# Minibinder variants against ADP-ribosylation factor-like 5A

The target is ADP-ribosylation factor-like 5A.

Target sequence: MGIIFTKLWRLFNHQEHKVIIVGLDNAGKTTILYQFSMNEVVHTSPTIGSNVEEIVVNNTHFLMWDIGGQESLRSSWNTYYTNTEFVIVVVDSTDRERISVTREELYRMLAHEDLKKAGLLIFANKQDVKGCLTVAEISQSLQLTSVKDHQWHIQACCALTGEGLCQGLEWMMSRLRVR

Starting binder: QSAEERAQEFFDFLAELVDAEYEQIDPNNPEAQAIYREAQEIIRAAREGEMSYIEANERLVELIERLMRIIRREAQ

In silico complex, binder last:
């Protein structure tokens, strides 16, 4: 598992990429980012501002922030969205009450012209927790089948163990040749 | 590879990351010192089998996020 993931990650990093990672607080987006960078030295950038984190792993430039409260990013959206290849949305599968917030903010983001060509990867995190929302339930709540102008994939995962993350990376790799 | 084996690999990475982040902070910062001591106790407990690697990883990620916020504050 780790050797296969590392090989895929290094193949991905043969080219430069810009990837946005968003999710509500406590969704697990930082954990997922560190799982992607585990076999590399972590190169955290200095603070960009109070609400955006920039992390560079070899040739991949990650921009990460909490979805749903990012009104202050409005004047800087062009800086963060330009040339973005993928938007990763991390969803806490146990957080039934706030999935509608994620849906609303996701659609607002996807409407932005600079994200028109970006692929959309949804990580349904915490799938190891009994009684969580299923992948199908999350897809339905986010209305993903209504997304026609972006290639998208939803992937069950557990960020703390890394399960499912390799499959998400495989999907992103498969989309590079189409774009 | 088992879930526990993957969790241990991630644990080893997080333990190194705790040290790397802490080294970026003013050594006299008392909030960072307290976080670092808590992280080292979690690391010890997991290595000695008193805590699972999965539980340790969850707690360490939270502590690392707090260290990163301190780094941002000190950079301002």
């Amino acid at each position: 598992m780790g050797i296969i993931f590392t090989k895929l990650w290094r193949l991905f990093n043969h080219q430069e990429h810009k990837v946005i990672i968003v999710g509500l607080d406590n969704a697990g987006k930082t954990t997922i980012l560190y799982q992607f960078s585990m076999n590399e030295v972590v190169h955290t950038s200095p603070t960009i501002g109070s609400n955006v984190e920039e992390i560079v792993v070899n040739n991949t430039h990650f921009l990460m922030w909490d979805i749903g409260g990012q009104e202050s990013l409005r004047s800087s959206w062009n800086t963060y969205y330009t040339n973005t290849e993928f938007v990763i949305v991390v969803v806490d599968s146990t957080d039934r009450e706030r999935i509608s917030v994620t849906r609303e903010e996701l659609y607002r983001m996807l409407a932005h012209e600079d994200l028109k060509k970006a692929g959309l990867l949804i990580f349904a995190n915490k799938q190891d927790v009994k009684g969580c929302l299923t992948v199908a339930e999350i897809s339905q709540s986010l209305q993903l089948t209504s997304v026609k102008d972006h290639q998208w994939h939803i992937q069950a995962c557990c960020a703390l163990t890394g399960e499912g993350l390799c499959q998400g990376l495989e999907w992103m790799m498969s989309r590079l040749r189409v774009r | 590879q088992s879930a526990e084996e993957r969790a241990q690999e991630f644990f080893d990475f997080l333990a190194e990351l705790v040290d790397a982040e802490y080294e970026q902070i003013d050594p006299n910062n008392p909030e960072a010192q307290a976080i670092y001591r808590e992280a080292q106790e979690i690391i010890r407990a997991a290595r000695e089998g008193e805590m699972s690697y999965i539980e340790a990883n969850e707690r360490l990620v939270e502590l690392i996020e707090r260290l990163m916020r301190i780094i941002r504050r000190e950079a301002q």

Every structure and binding outcome described here is a computational prediction, not a measurement.

## Q1A

With Q1A, predicted association is on par with the starting design, which remains the reference (the best design so far). Alanine gives up a hydrogen bond to the backbone of target G2. Binder R6 gains a salt bridge to target E163 and binder V61 meets target Y34, which may compensate.

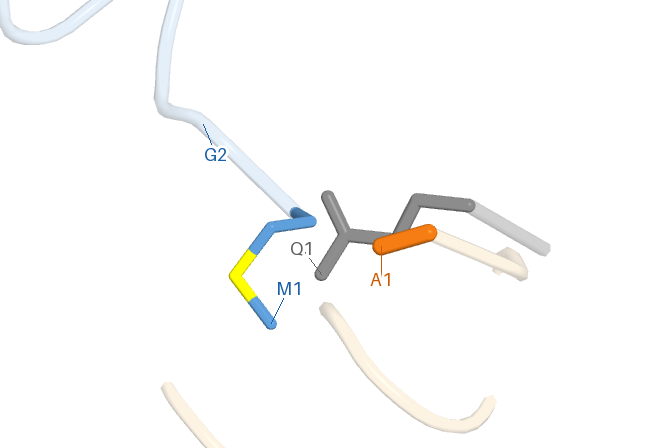
Q1A beside target M1 and G2, with the old side chain gray, the new one orange and target residues blue. Each close-up shows one of several predicted models, with close polar atoms joined by dashes; the discussion ignores those that don't recur across predictions.

## I54L

The computed read on I54L is a probable gain in affinity. In binder helix 3, isoleucine rests against target L160 and T161, while leucine keeps only L160. Binder F13 also gains contact with target S37, so the different branching may let the binder seat better. I54L carries forward.

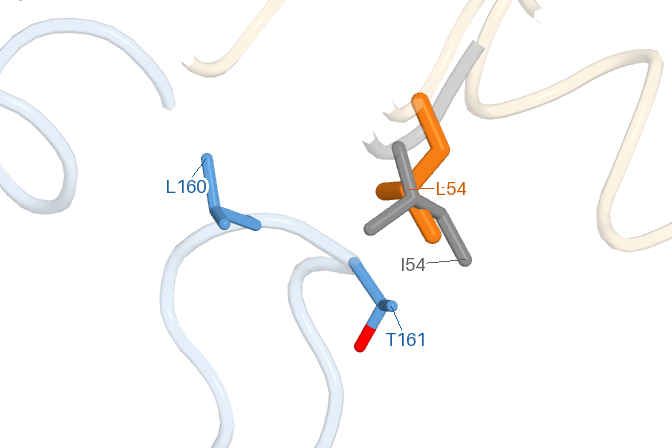
I54L beside target L160 and T161.

## Q1P+F13M

Q1P+F13M strongly disfavors predicted binding. Binder Q1 only grazes target M1 and G2, but F13 in helix 1 lies against target Y34, S37, M38 and V42. The variant cannot be placed reliably on the target. Losing the aromatic ring is a plausible cause, though the swaps are not separated.

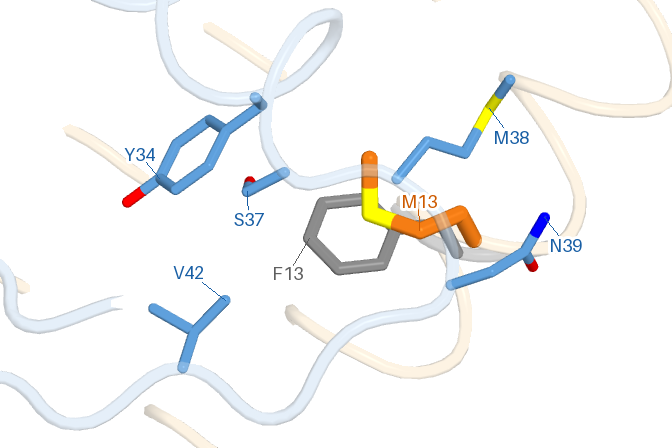
F13M with target Y34, S37, M38, N39 and V42.

## F10H+E58A

With F10H+E58A built in, the target is expected to find the binder a far looser partner. In the reference, F10 in helix 1 nestles among target T31, Y34, Q35 and M38, and E58 in helix 3 leans on target L160. With a more polar ring and a shortened side chain together, no dependable binding arrangement emerges.

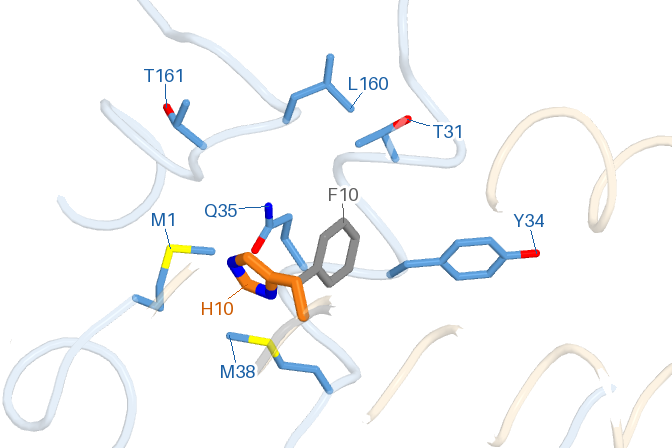
F10H laid onto the reference pose, with target M1, T31, Y34, Q35, M38, L160 and T161.

## F10N+F13R

For the binder carrying F10N+F13R, modelled association is strongly disfavored relative to the reference. Both phenylalanines cover target Y34 and M38, and without them the binder's position is uncertain. A small amide and a charged side chain are probably poor cover for this largely nonpolar patch.

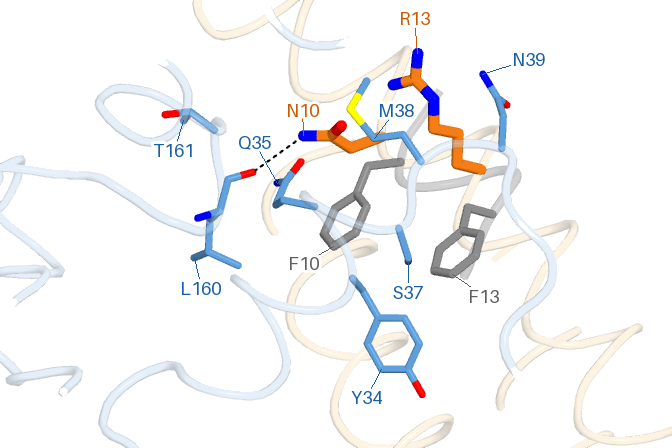
F10N+F13R amid target residues including Y34, Q35, S37 and M38.

## Q24R

The prediction for Q24R points to a gain in affinity. Glutamine in binder helix 1 hardly reaches target T44, whereas arginine lies against it and hydrogen-bonds to both its side chain and its backbone. Greater length and more donor groups seem to suit this polar site. Q24R joins I54L in the reference.

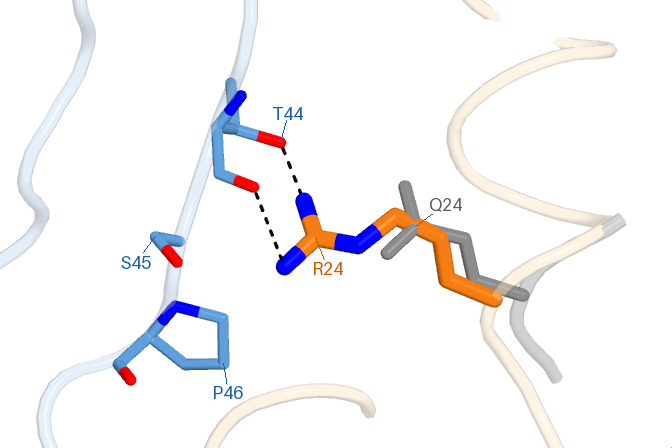
Q24R beside target T44, S45 and P46.

## F10Y+R72H

Within the binding region, F10Y+R72H weighs heavily against predicted binding. Tyrosine keeps the contacts of binder F10 and adds a hydrogen bond to the backbone of target T31. In helix 3, R72H trades contact with target N51 and a salt bridge to E53 for contact with P46 and a hydrogen bond to the S50 backbone.

Burying a hydroxyl or losing the charge pair could be costly, but neither is isolated. New hydrogen bonds alone do not guarantee a better design.

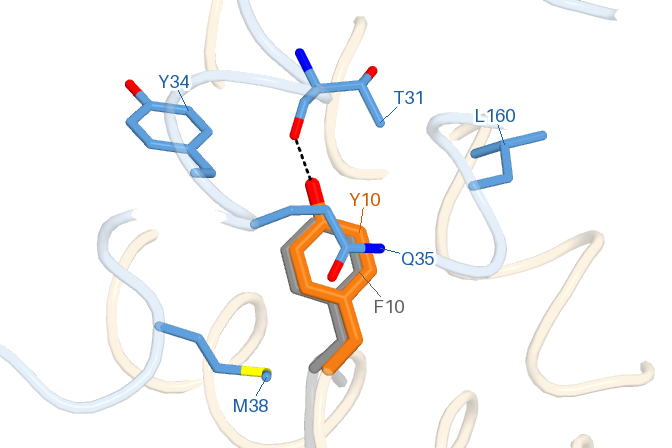
F10Y with target T31, Y34, Q35, M38 and L160.

## M68Q

M68Q makes the binder a looser predicted partner. Methionine in helix 3 only brushes target Y34, E53 and I55, while glutamine forms a hydrogen bond to Y34. That bond may not repay the cost of stripping water from an amide in partly nonpolar surroundings.

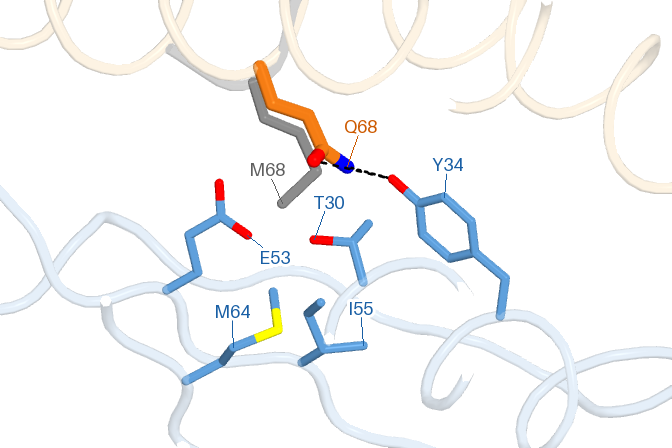
M68Q with target T30, Y34, E53, I55 and M64.

## F10H

With F10H alone, computed association is far less favorable than for the reference. The binder adopts a different pose: histidine leaves the site around target Y34, touches target I4 and C166, and hydrogen-bonds to E170. This suggests that the phenyl ring helps anchor the original arrangement.

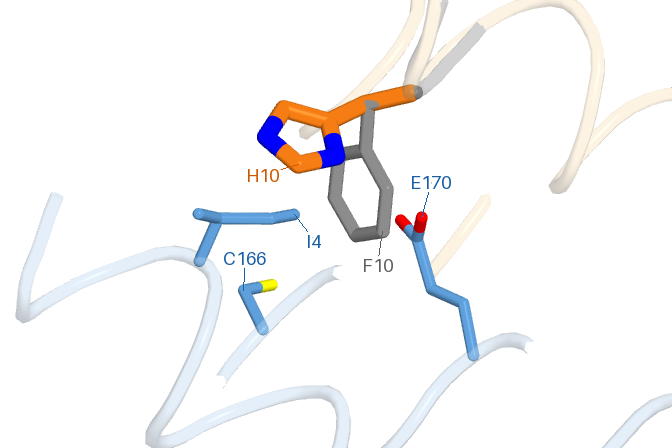
F10H with target I4, C166 and E170, the reference binder laid onto the variant's pose.

## E58D

The modelled read on E58D is probably no real difference in affinity. Both acids touch target L160 from binder helix 3, so the shorter side chain appears sufficient. The reference keeps E58.

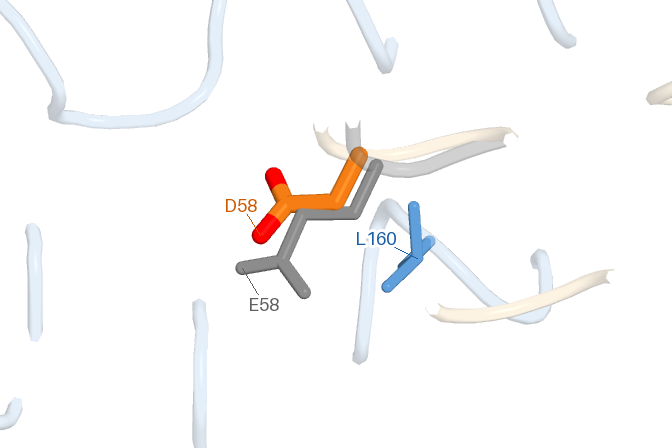
E58D beside target L160.

## E65K

E65K favors predicted binding. Glutamate in binder helix 3 touches and hydrogen-bonds to target T30. Lysine stays against T30 but exchanges that bond for a salt bridge to target D25. A positive charge likely suits the nearby acid better than a negative one does. E65K enters the reference.

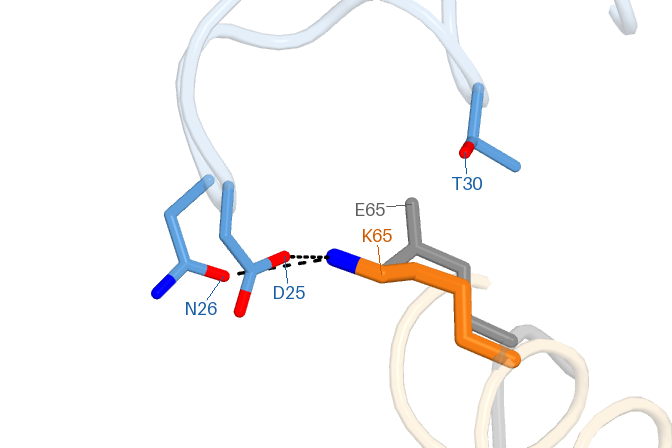
E65K with target D25, N26 and T30.

## E21F+I64L

With E21F+I64L, the target is expected to find the binder a tighter partner. In helix 1, position 21 goes from skimming target T44 to skimming target Y34. In helix 3, leucine sits against Y34 as isoleucine does.

Elsewhere, binder E9 and R72 gain hydrogen bonds to the backbones of target M1 and S50, respectively. More hydrophobic surroundings for Y34 may help, but neither swap can be credited alone. Both carry forward.

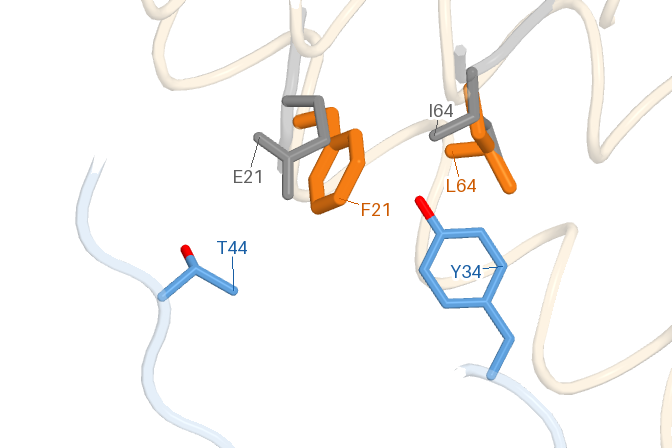
E21F+I64L with target Y34 and T44.

## F13L+V61M

For F13L+V61M, predicted association falls far below that of the reference. There, binder F13 covers target Y34, S37 and M38, and V61 in helix 3 fits against target T30 and T31. The variant has no trustworthy placement. Loss of the ring, crowding by the longer methionine, or both could be responsible.

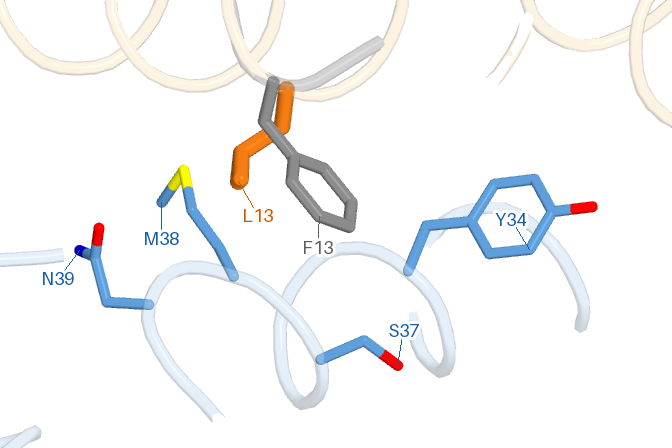
F13L laid onto the reference pose, with target Y34, S37, M38 and N39.

## F13I

The prediction for F13I is a probable large loss in affinity. Isoleucine touches target M38 and N39 but no longer reaches Y34 or S37. Although some contacts appear elsewhere, binder K65 loses its salt bridge to target D25, and binder R6 its hydrogen bond to the backbone of target T161. The flat ring seems to help hold the wider interface in register.

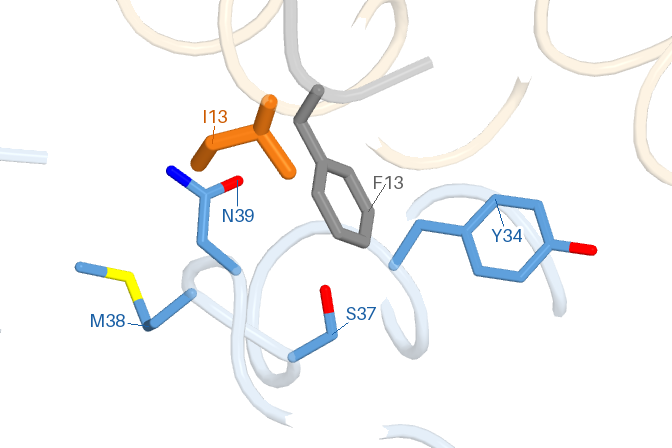
F13I with target Y34, S37, M38 and N39.

## A75W

A75W disfavors modelled binding. Alanine at the end of binder helix 3 makes only glancing contact with target I48, while tryptophan settles against target P46. These contacts do not explain the loss.

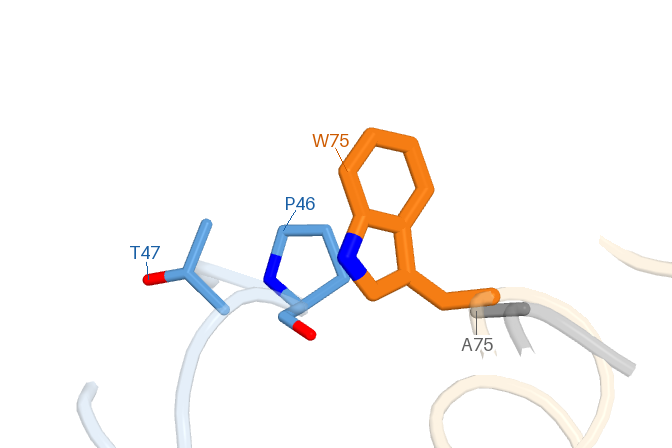
A75W beside target P46 and T47.

## E9D

E9D leaves the binder an essentially unchanged partner in the prediction. Glutamate in helix 1 contacts target M38 and hydrogen-bonds to target N39 and the M1 backbone, while the shorter aspartate merely grazes M38. Those bonds may be worth little, or a new contact between binder A75 and target P46 may offset them. The reference keeps E9.

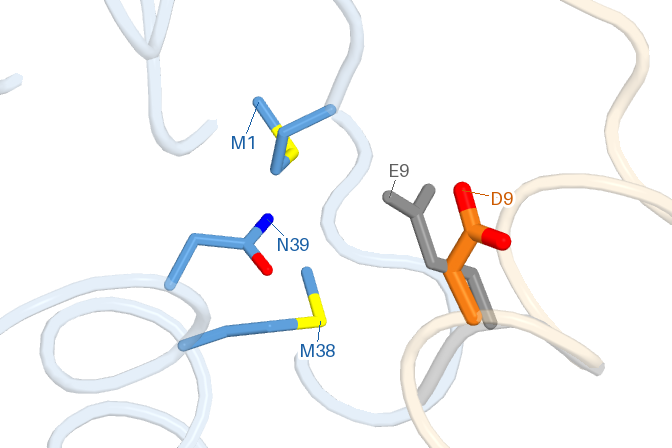
E9D with target M1, M38 and N39.

## F10H in the current reference

With F10H in this background, predicted association is strongly disfavored. The fit of binder F10 against target T31, Y34, Q35 and M38 gives way to an uncertain placement. The swaps adopted since the previous F10H variant apparently cannot make up for a smaller, more polar ring.

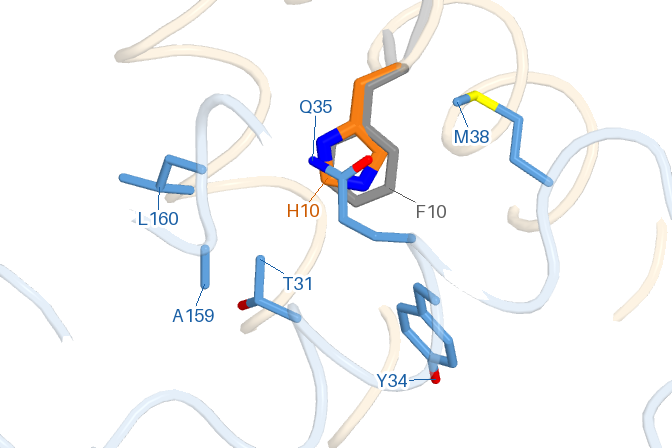
F10H laid onto the reference pose, with target T31, Y34, Q35, M38, A159 and L160.

## L17I

The computed read on L17I is a probable loss in affinity. Either side chain in binder helix 1 contacts target Y34, but binder E9 and R72 lose their hydrogen bonds to the backbones of target M1 and S50. Branching closer to the backbone may shift how the helix sits.

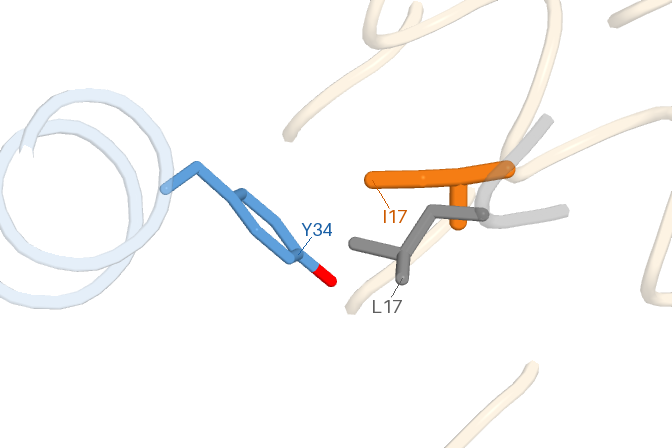
L17I beside target Y34.

## Final design

The best design carries E21F+Q24R+I54L+I64L+E65K and is predicted to bind far better than the start, with a confidently modelled interface.

Final sequence: QSAEERAQEFFDFLAELVDAFYERIDPNNPEAQAIYREAQEIIRAAREGEMSYLEANERLVELLKRLMRIIRREAQ

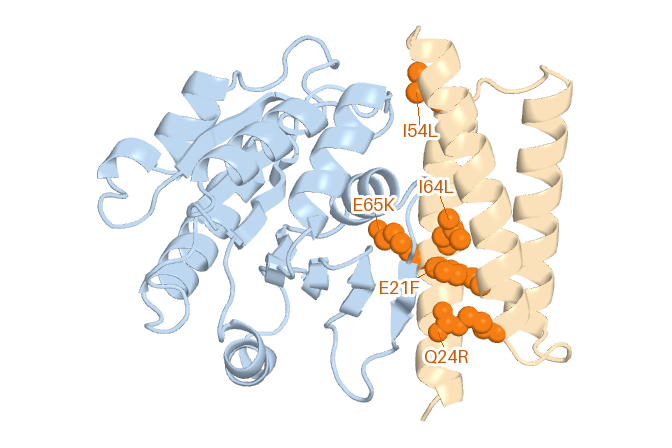
The whole final complex, with the target pale blue, the binder pale orange and side chains that differ from the start as orange spheres.

## What this target wants from a binder

The predictions favor a hydrophobic core around target Y34 and M38, carried by phenylalanines at binder positions 10 and 13. Binder L14, L17 and L64 also contact Y34, and binder V61 covers target T30 and T31. Leucine is preferred to isoleucine at binder position 54, beside target L160. Binder F21 and L64 are supported only as a pair.

Around that core, the predictions favor long, basic side chains: arginine at 24 to hydrogen-bond with target T44, and lysine at 65 to pair with target D25. Binder positions 1, 9 and 58 tolerate the shorter residues tried singly.

Above all, the predictions advise against replacing binder F10 or F13, since every variant that does so fares far worse. They also disfavor isoleucine at 17, glutamine at 68 and tryptophan at 75, even though each keeps or adds a target contact.